Student: The target is a MORN repeat protein from Fusobacterium.

Target sequence: MSELQIVRKKIQGDFFLEKSYKKGKLFYEALIYKDDYIGINYGYLEDELREETYINDNRIGMVIVNEKDKIYICTLDEKRREVGITVTYHNKSGRLAHEIDYLDDICMATNRIYKDSFIKNAPLIKNLEKRENINKKYCKKYYEFKHKKNILRIEKIYCKKTGKRVDFKAYKNNKLYGFREVRDDNGNIILRGSYLNNKKIGIWHEYENNKVKIKVAFDENEKFSGIYREFFPNGNIKEEKYYFQGKEIKANEK

Starting binder: SRELKKQMKRKLTFIVRLKKKEFKDASSTELFKKLVMIDKLIDETDAERSLKHFQKFVKKAKKVKTSEEFIEALEEIIKDLKELKEEEEKQ

Predicted structure:
Amino acid sequence: MSELQIVRKKIQGDFFLEKSYKKGKLFYEALIYKDDYIGINYGYLEDELREETYINDNRIGMVIVNEKDKIYICTLDEKRREVGITVTYHNKSGRLAHEIDYLDDICMATNRIYKDSFIKNAPLIKNLEKRENINKKYCKKYYEFKHKKNILRIEKIYCKKTGKRVDFKAYKNNKLYGFREVRDDNGNIILRGSYLNNKKIGIWHEYENNKVKIKVAFDENEKFSGIYREFFPNGNIKEEKYYFQGKEIKANEK
Amino acid sequence: SRELKKQMKRKLTFIVRLKKKEFKDASSTELFKKLVMIDKLIDETDAERSLKHFQKFVKKAKKVKTSEEFIEALEEIIKDLKELKEEEEKQ
């Protein structure tokens, strides 16, 4: 295991920006408060960008792993259980490769048969989905599961004219639960993020023209937490801010 | 202690990320699921007792040569921490 060089730069008081390097290359960065990671933690490897949120010393909310050929997205709750929709997309085409739907770590449905011991016996989504006409412009595909006292519902809303999925979300007991992805009628991504009990939590991405515009994390009270970044269309950072409990942490000096 | 558990979880995360790069055939999903399981088990068990199992895992992880060997190392620490948790719940 190679050693990392860790650098902490003070922002204000007990807030630091921590960066670590492996052989001179940026490996990891996060905002630190009193030695605790807060908000989005960015991990860099040769062909991978990993994003996770730390809240109260736990990984909670959306986890995104963006690799050369695919992007993996899941959501963790406060007990570190996988919840709601987990997906893998092919990066080039944007096509859905894998979908696994969870109710509190229990795999309830998948889009294909898997050999993995955790999910190999789950029902297929295509055999469960029901269709419902919403209005002239949109239709819905959905399915539900009951397990003990909980109800998981998966909803997918499609634009009839384009066939594009404009809203992809899950509910636990009628409250937003886990990953949500919103697109316009032409299939351009608008939003990706996660919920627990109808509250935004962890990483949220806002998009413009299929390119990320804002990356920010929410804490357990729906307040901005950690590194906030706004991007130019070319992917360069336009603006970087730091938040804790909804308040911006500004350097009084450098 | 809280600090000891935090250090183990951070080191686990870095090990898994580096081994994923080394073993290109390893499943991101499987590695992540095992990472989260160990993360939770460390929190649910005594820090000093968990450290003994974690140190054994770290030594084994340095010696693995295949993704299958790394998966086995992850499964071994999961088993060890589950057993520790059961022992602690009986006390």

Tutor: All the structures and outcomes here are computed predictions, not measurements.

Student: What does histidine in place of the binder's Arg2 do?

Tutor: The mutant ranks far worse than the start. Arg2, in the first helix, forms a salt bridge with target Asp36, which a shorter, mostly neutral histidine is unlikely to preserve. No reliable binding pose emerges, so the cause is uncertain.

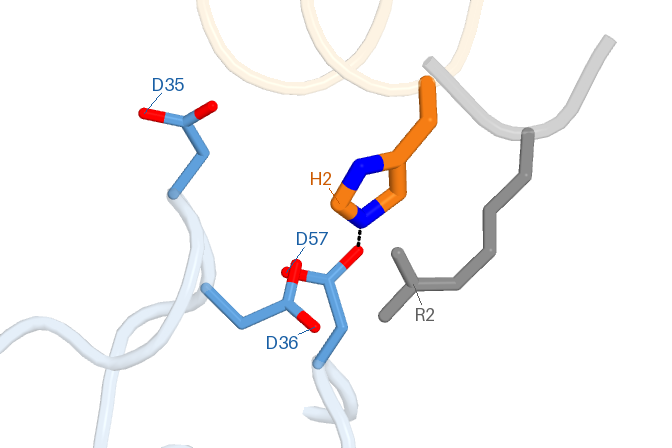
Histidine (orange) in place of Arg2 (gray), with target Asp35, Asp36 and Asp57 in blue. Here and below, any dashes link polar atoms that lie close in one sampled model; the discussion ignores those that don't recur across predictions.

Student: And tryptophan in place of Phe32?

Tutor: The modelled interface deteriorates sharply. Phe32, in the second helix, rests against target Val63, Tyr72 and Cys74. The larger ring may not fit, though the mutant cannot be placed with confidence.

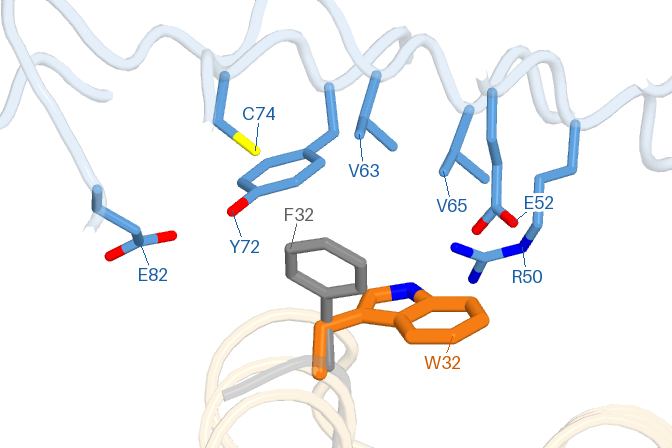
Tryptophan in place of Phe32, overlaid on the earlier pose near target Val63, Tyr72 and Cys74.

Student: What about alanine in place of Lys40?

Tutor: It comes out far behind in the prediction, with no dependable pose. Lys40, in the second helix, only grazes target Lys79 and Arg80, so its contacts do not explain the drop.

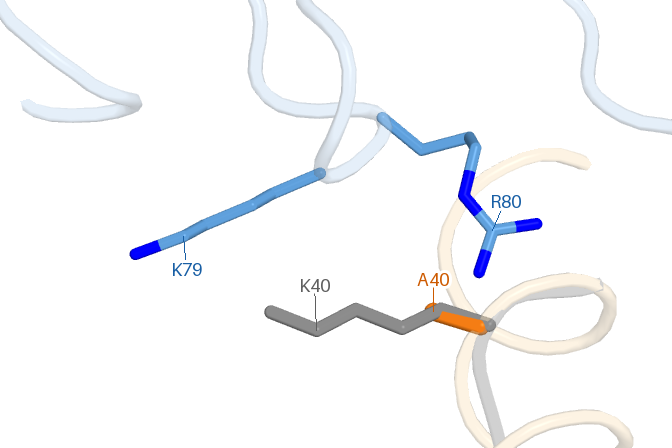
Alanine in place of Lys40, overlaid on the earlier pose near target Lys79 and Arg80.

Student: Phenylalanine in place of Leu18?

Tutor: This mutant is predicted to bind much more weakly. Leu18, in the first helix, nestles against target Lys22 and Phe27. A rigid ring may suit that space poorly, but its placement is too uncertain to tell.

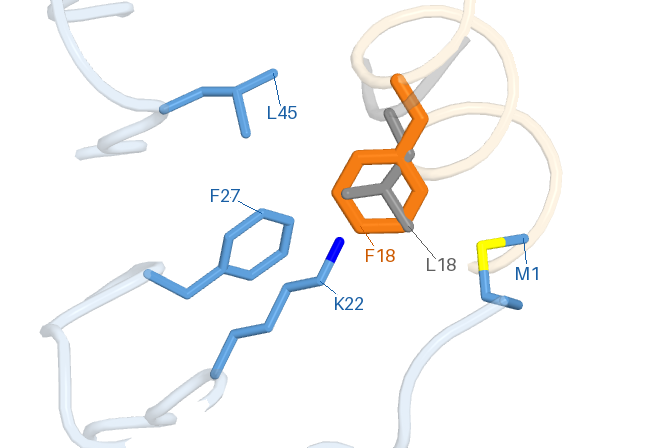
Phenylalanine in place of Leu18, near target Lys22 and Phe27.

Student: How does arginine in place of Lys40 fare?

Tutor: It ranks better and becomes the current lead. Where lysine hardly met the target, arginine forms a salt bridge with target Asp105, probably helped by its longer reach and broad charged tip. Binder Ser28 loses its hydrogen bond to target Glu67.

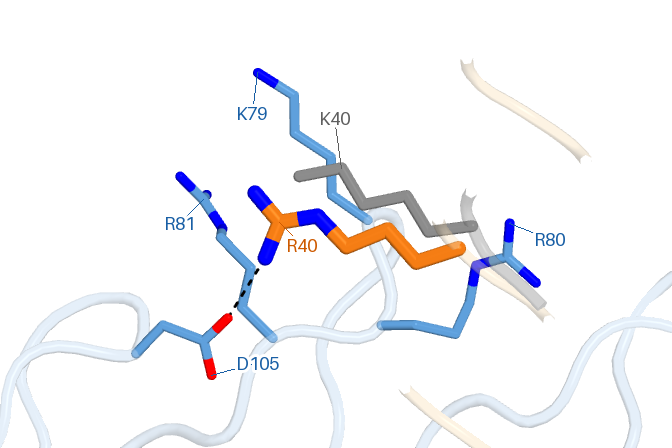
Arginine in place of Lys40, near target Arg80 and Asp105.

Student: With Arg40 kept, what about proline in place of Phe14?

Tutor: The ranking is about level, so the current lead stays. In the first helix, Phe14 touches target Leu4 and Tyr28, while proline touches Leu4 and Phe27. Binder Arg17 gains hydrogen bonds to the target backbone, and binder Lys20 pairs with target Glu67. These may offset the lost ring and proline's tendency to strain helices.

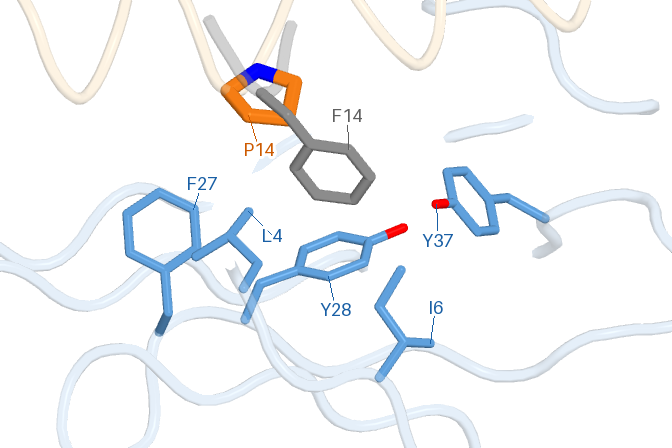
Proline in place of Phe14, near target Leu4, Phe27 and Tyr28.

Student: Asparagine in place of Asp43?

Tutor: The modelled interaction gets weaker. Asp43, in the second helix, makes a salt bridge with target Arg80. Asparagine, similar in size but neutral, merely lies against it. The charge seems to matter more than the hydrogen bond that binder Ser28 regains with target Glu67.

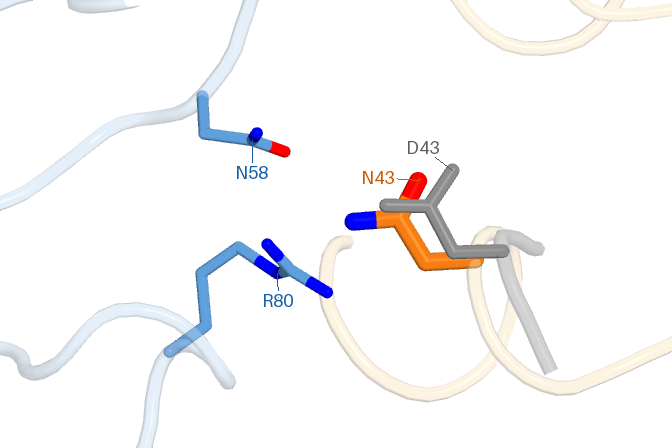
Asparagine in place of Asp43, near target Asn58 and Arg80.

Student: And glutamate in place of Leu35?

Tutor: The modelled interface improves greatly, making this the current lead. Leu35, in the second helix, simply leans on target Arg59. Glutamate keeps that contact and adds salt bridges to target Arg50 and Arg59, apparently outweighing repulsion from nearby target Glu52. Binder Asp39 also gains a bridge to target Arg80, and binder Arg17 a hydrogen bond to the backbone of target Gly43.

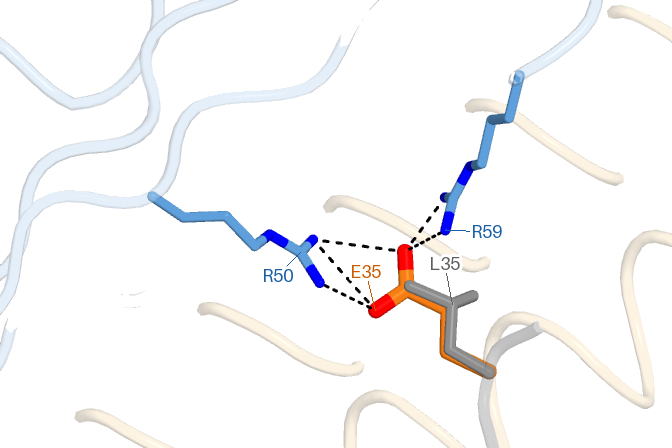
Glutamate in place of Leu35, near target Arg50 and Arg59.

Student: Carrying Glu35 and Arg40, what does asparagine in place of Asp39 do?

Tutor: It ranks far worse. Asp39, a helical turn from Glu35, bridges target Arg59 and Arg80. The mutant has no trustworthy pose, but losing the charge between two arginines is a plausible cause.

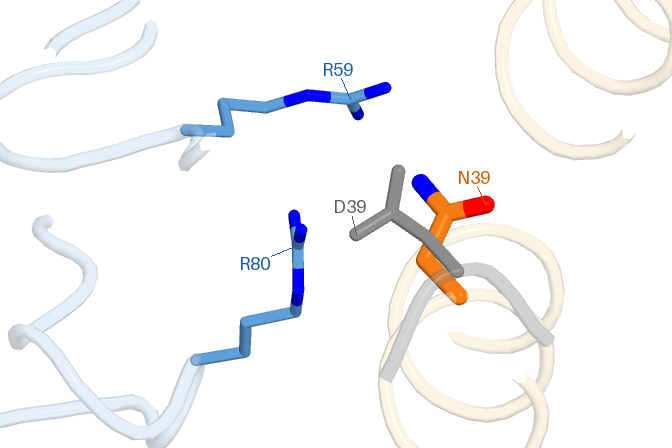
Asparagine in place of Asp39, near target Arg59 and Arg80.

Student: Lysine in place of Arg17?

Tutor: The modelled interaction gets much weaker. Arg17, in the first helix, lies against target Phe27, Tyr28, Leu45 and Arg50, bonds to the Gly43 backbone and pairs with Glu48. Lysine retains only the Leu45 contact. Other contacts shift too, but keeping the charge is evidently not enough.

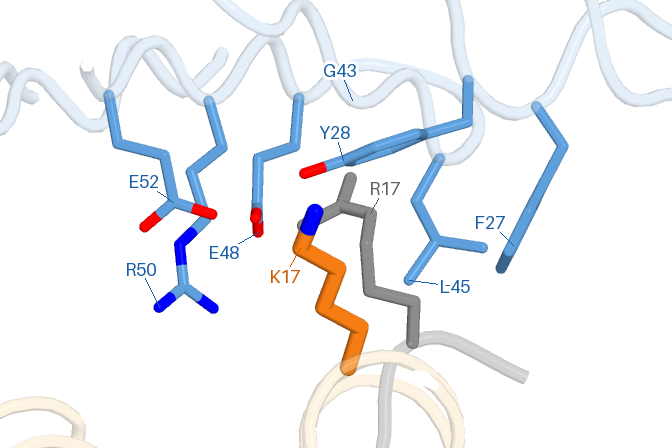
Lysine in place of Arg17, near target Phe27, Tyr28, Leu45 and Glu48.

Student: What about glutamate in place of Leu18?

Tutor: That falls far behind in the prediction. Leucine's packing against target Leu4, Lys22 and Phe27 gives way to a salt bridge with Lys22, contact with Met1 and a hydrogen bond to the Ser2 backbone. Binder Arg17 also loses its bonds to target Gly43 and Glu48. Together with the phenylalanine result, this suggests that both leucine's shape and its nonpolar character matter.

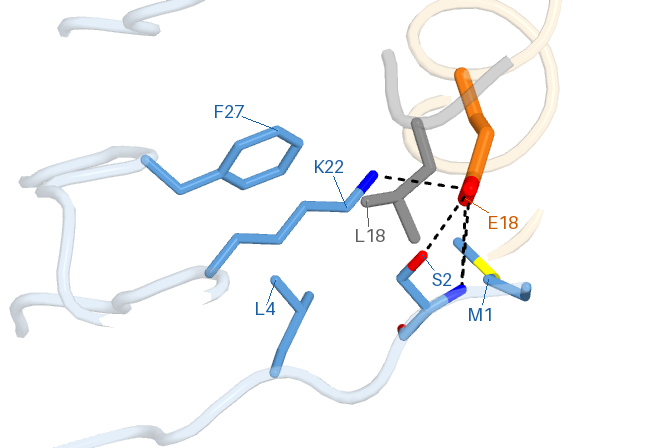
Glutamate in place of Leu18, near target Met1, Ser2, Lys22 and Phe27.

Student: Leucine in place of Arg17?

Tutor: This mutant is predicted to bind more tightly and becomes the current lead. Leucine gives up arginine's polar bonds but still packs against target Phe27, Tyr28 and Arg50, which lysine did not. It probably benefits from covering that surface without putting a positive charge beside Arg50. Binder Lys20 also takes over the salt bridge to target Glu48.

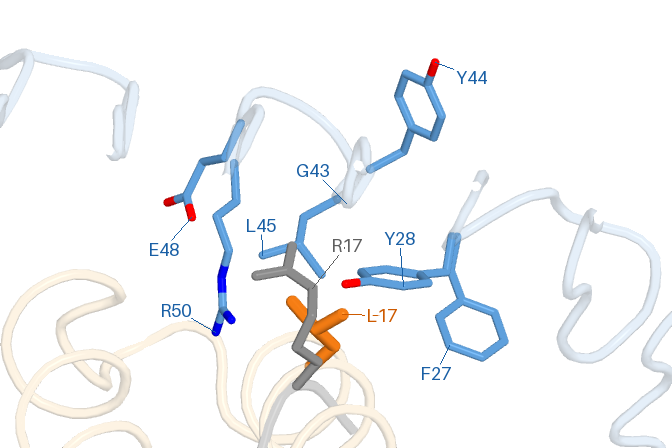
Leucine in place of Arg17, near target Phe27, Tyr28, Glu48 and Arg50.

Student: With Leu17 added, how about phenylalanine in place of Arg10?

Tutor: The modelled interface deteriorates badly. Although close to target Arg8, this first-helix arginine bridges target Asp35 and Asp57, bonds to the Asp35 backbone and touches Tyr37. Phenylalanine keeps only the Tyr37 contact, and binder Arg2 and Lys6 each lose a salt bridge, suggesting that Arg10 anchors a wider charged network.

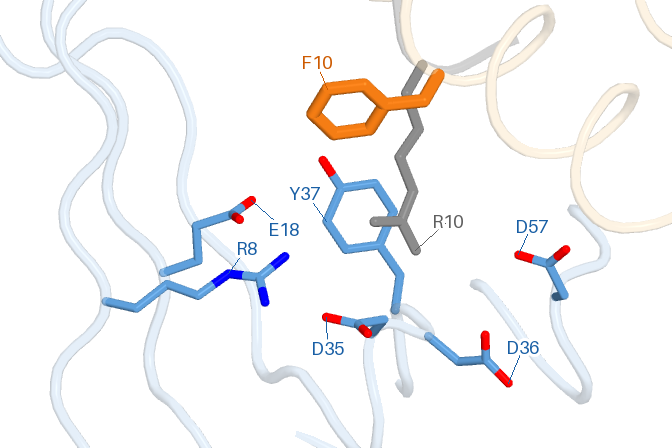
Phenylalanine in place of Arg10, near target Asp35, Tyr37 and Asp57.

Student: Asparagine in place of Lys6?

Tutor: It ranks worse. Lys6, a turn before Arg10, forms salt bridges with target Asp35 and Asp36. Asparagine instead hydrogen-bonds to target Asp57, and binder Arg10 loses its bridge to Asp35. A neutral group seems a poorer match for these acidic loops.

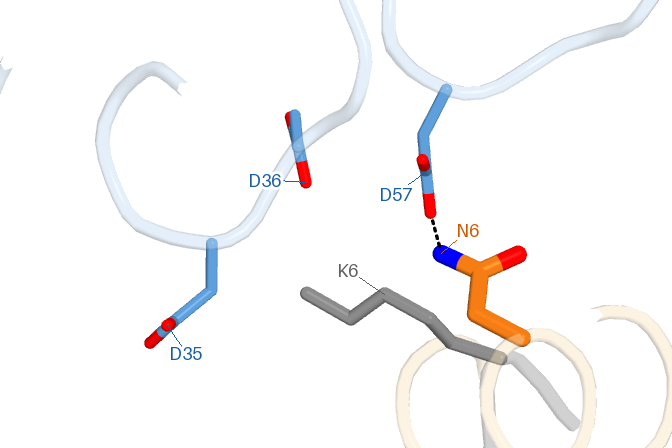
Asparagine in place of Lys6, near target Asp35, Asp36 and Asp57.

Student: And glutamate in place of Arg40?

Tutor: Predicted binding is much weaker. The bridge to target Asp105 disappears, and glutamate only brushes target Lys79 and Arg80. Despite those basic neighbours, the position appears to favor a long, positive side chain, which also fits the alanine result.

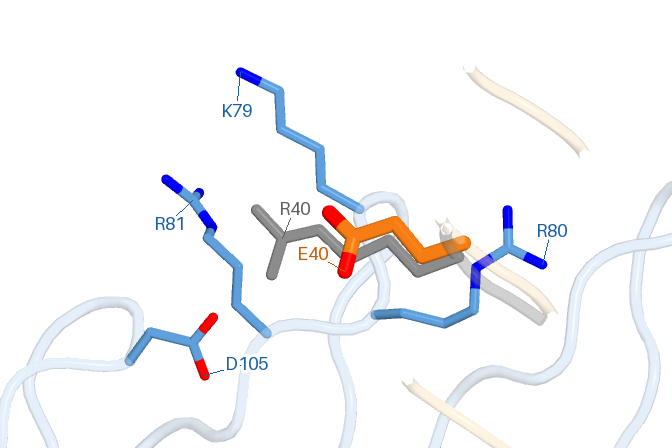
Glutamate in place of Arg40, near target Lys79, Arg80 and Asp105.

Student: What does histidine in place of Arg2 do in the current lead?

Tutor: The ranking is essentially unchanged, and Arg2 stays. The salt bridge to target Asp36 goes, and histidine finds no consistent partner. The same replacement cost the starting design heavily, so perhaps the improved interface depends less on this contact.

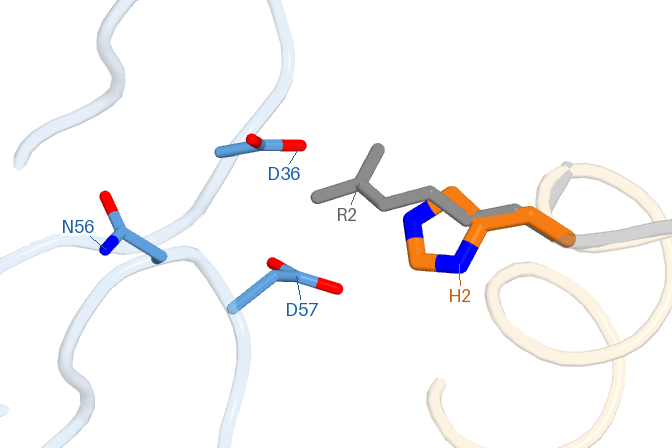
Histidine in place of Arg2, near target Asp36, Asn56 and Asp57.

Student: Which design is best overall?

Tutor: The one with leucine in place of Arg17, glutamate in place of Leu35 and arginine in place of Lys40. It ranks far better than the start, and its interface is predicted with confidence.

Its sequence: SRELKKQMKRKLTFIVLLKKKEFKDASSTELFKKEVMIDRLIDETDAERSLKHFQKFVKKAKKVKTSEEFIEALEEIIKDLKELKEEEEKQ

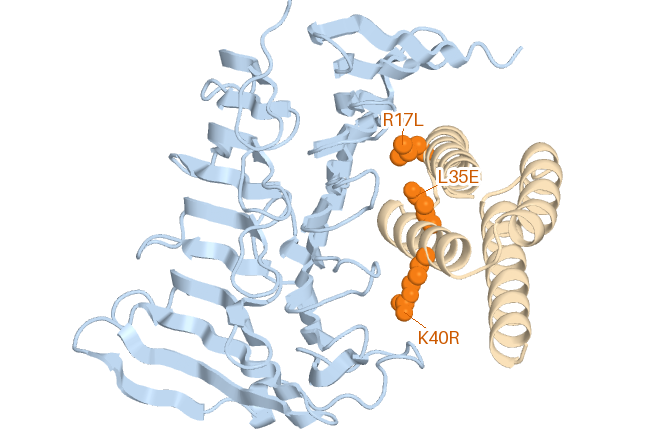
The final complex, with the target pale blue, the binder pale orange, and binder Leu17, Glu35 and Arg40 as orange spheres.

Student: So what does this target want from a binder?

Tutor: The predictions favor matched charges around nonpolar packing. On the binder's first helix, positive Lys6 and Arg10 meet the target's acidic loops at Asp35, Asp36 and Asp57, while leucines at 17 and 18 cover the strand surface around target Phe27. Position 14 appears more tolerant, as does position 2 in the best design.

On the second helix, they favor Phe32 against target Val63 and Val65, acidic side chains at 35, 39 and 43 facing target Arg50, Arg59 and Arg80, and arginine at 40 reaching target Asp105. They argue against neutralizing binder positions 6, 10, 39 or 43, enlarging 18 or 32, and using lysine at 17, glutamate at 18, or alanine or glutamate at 40.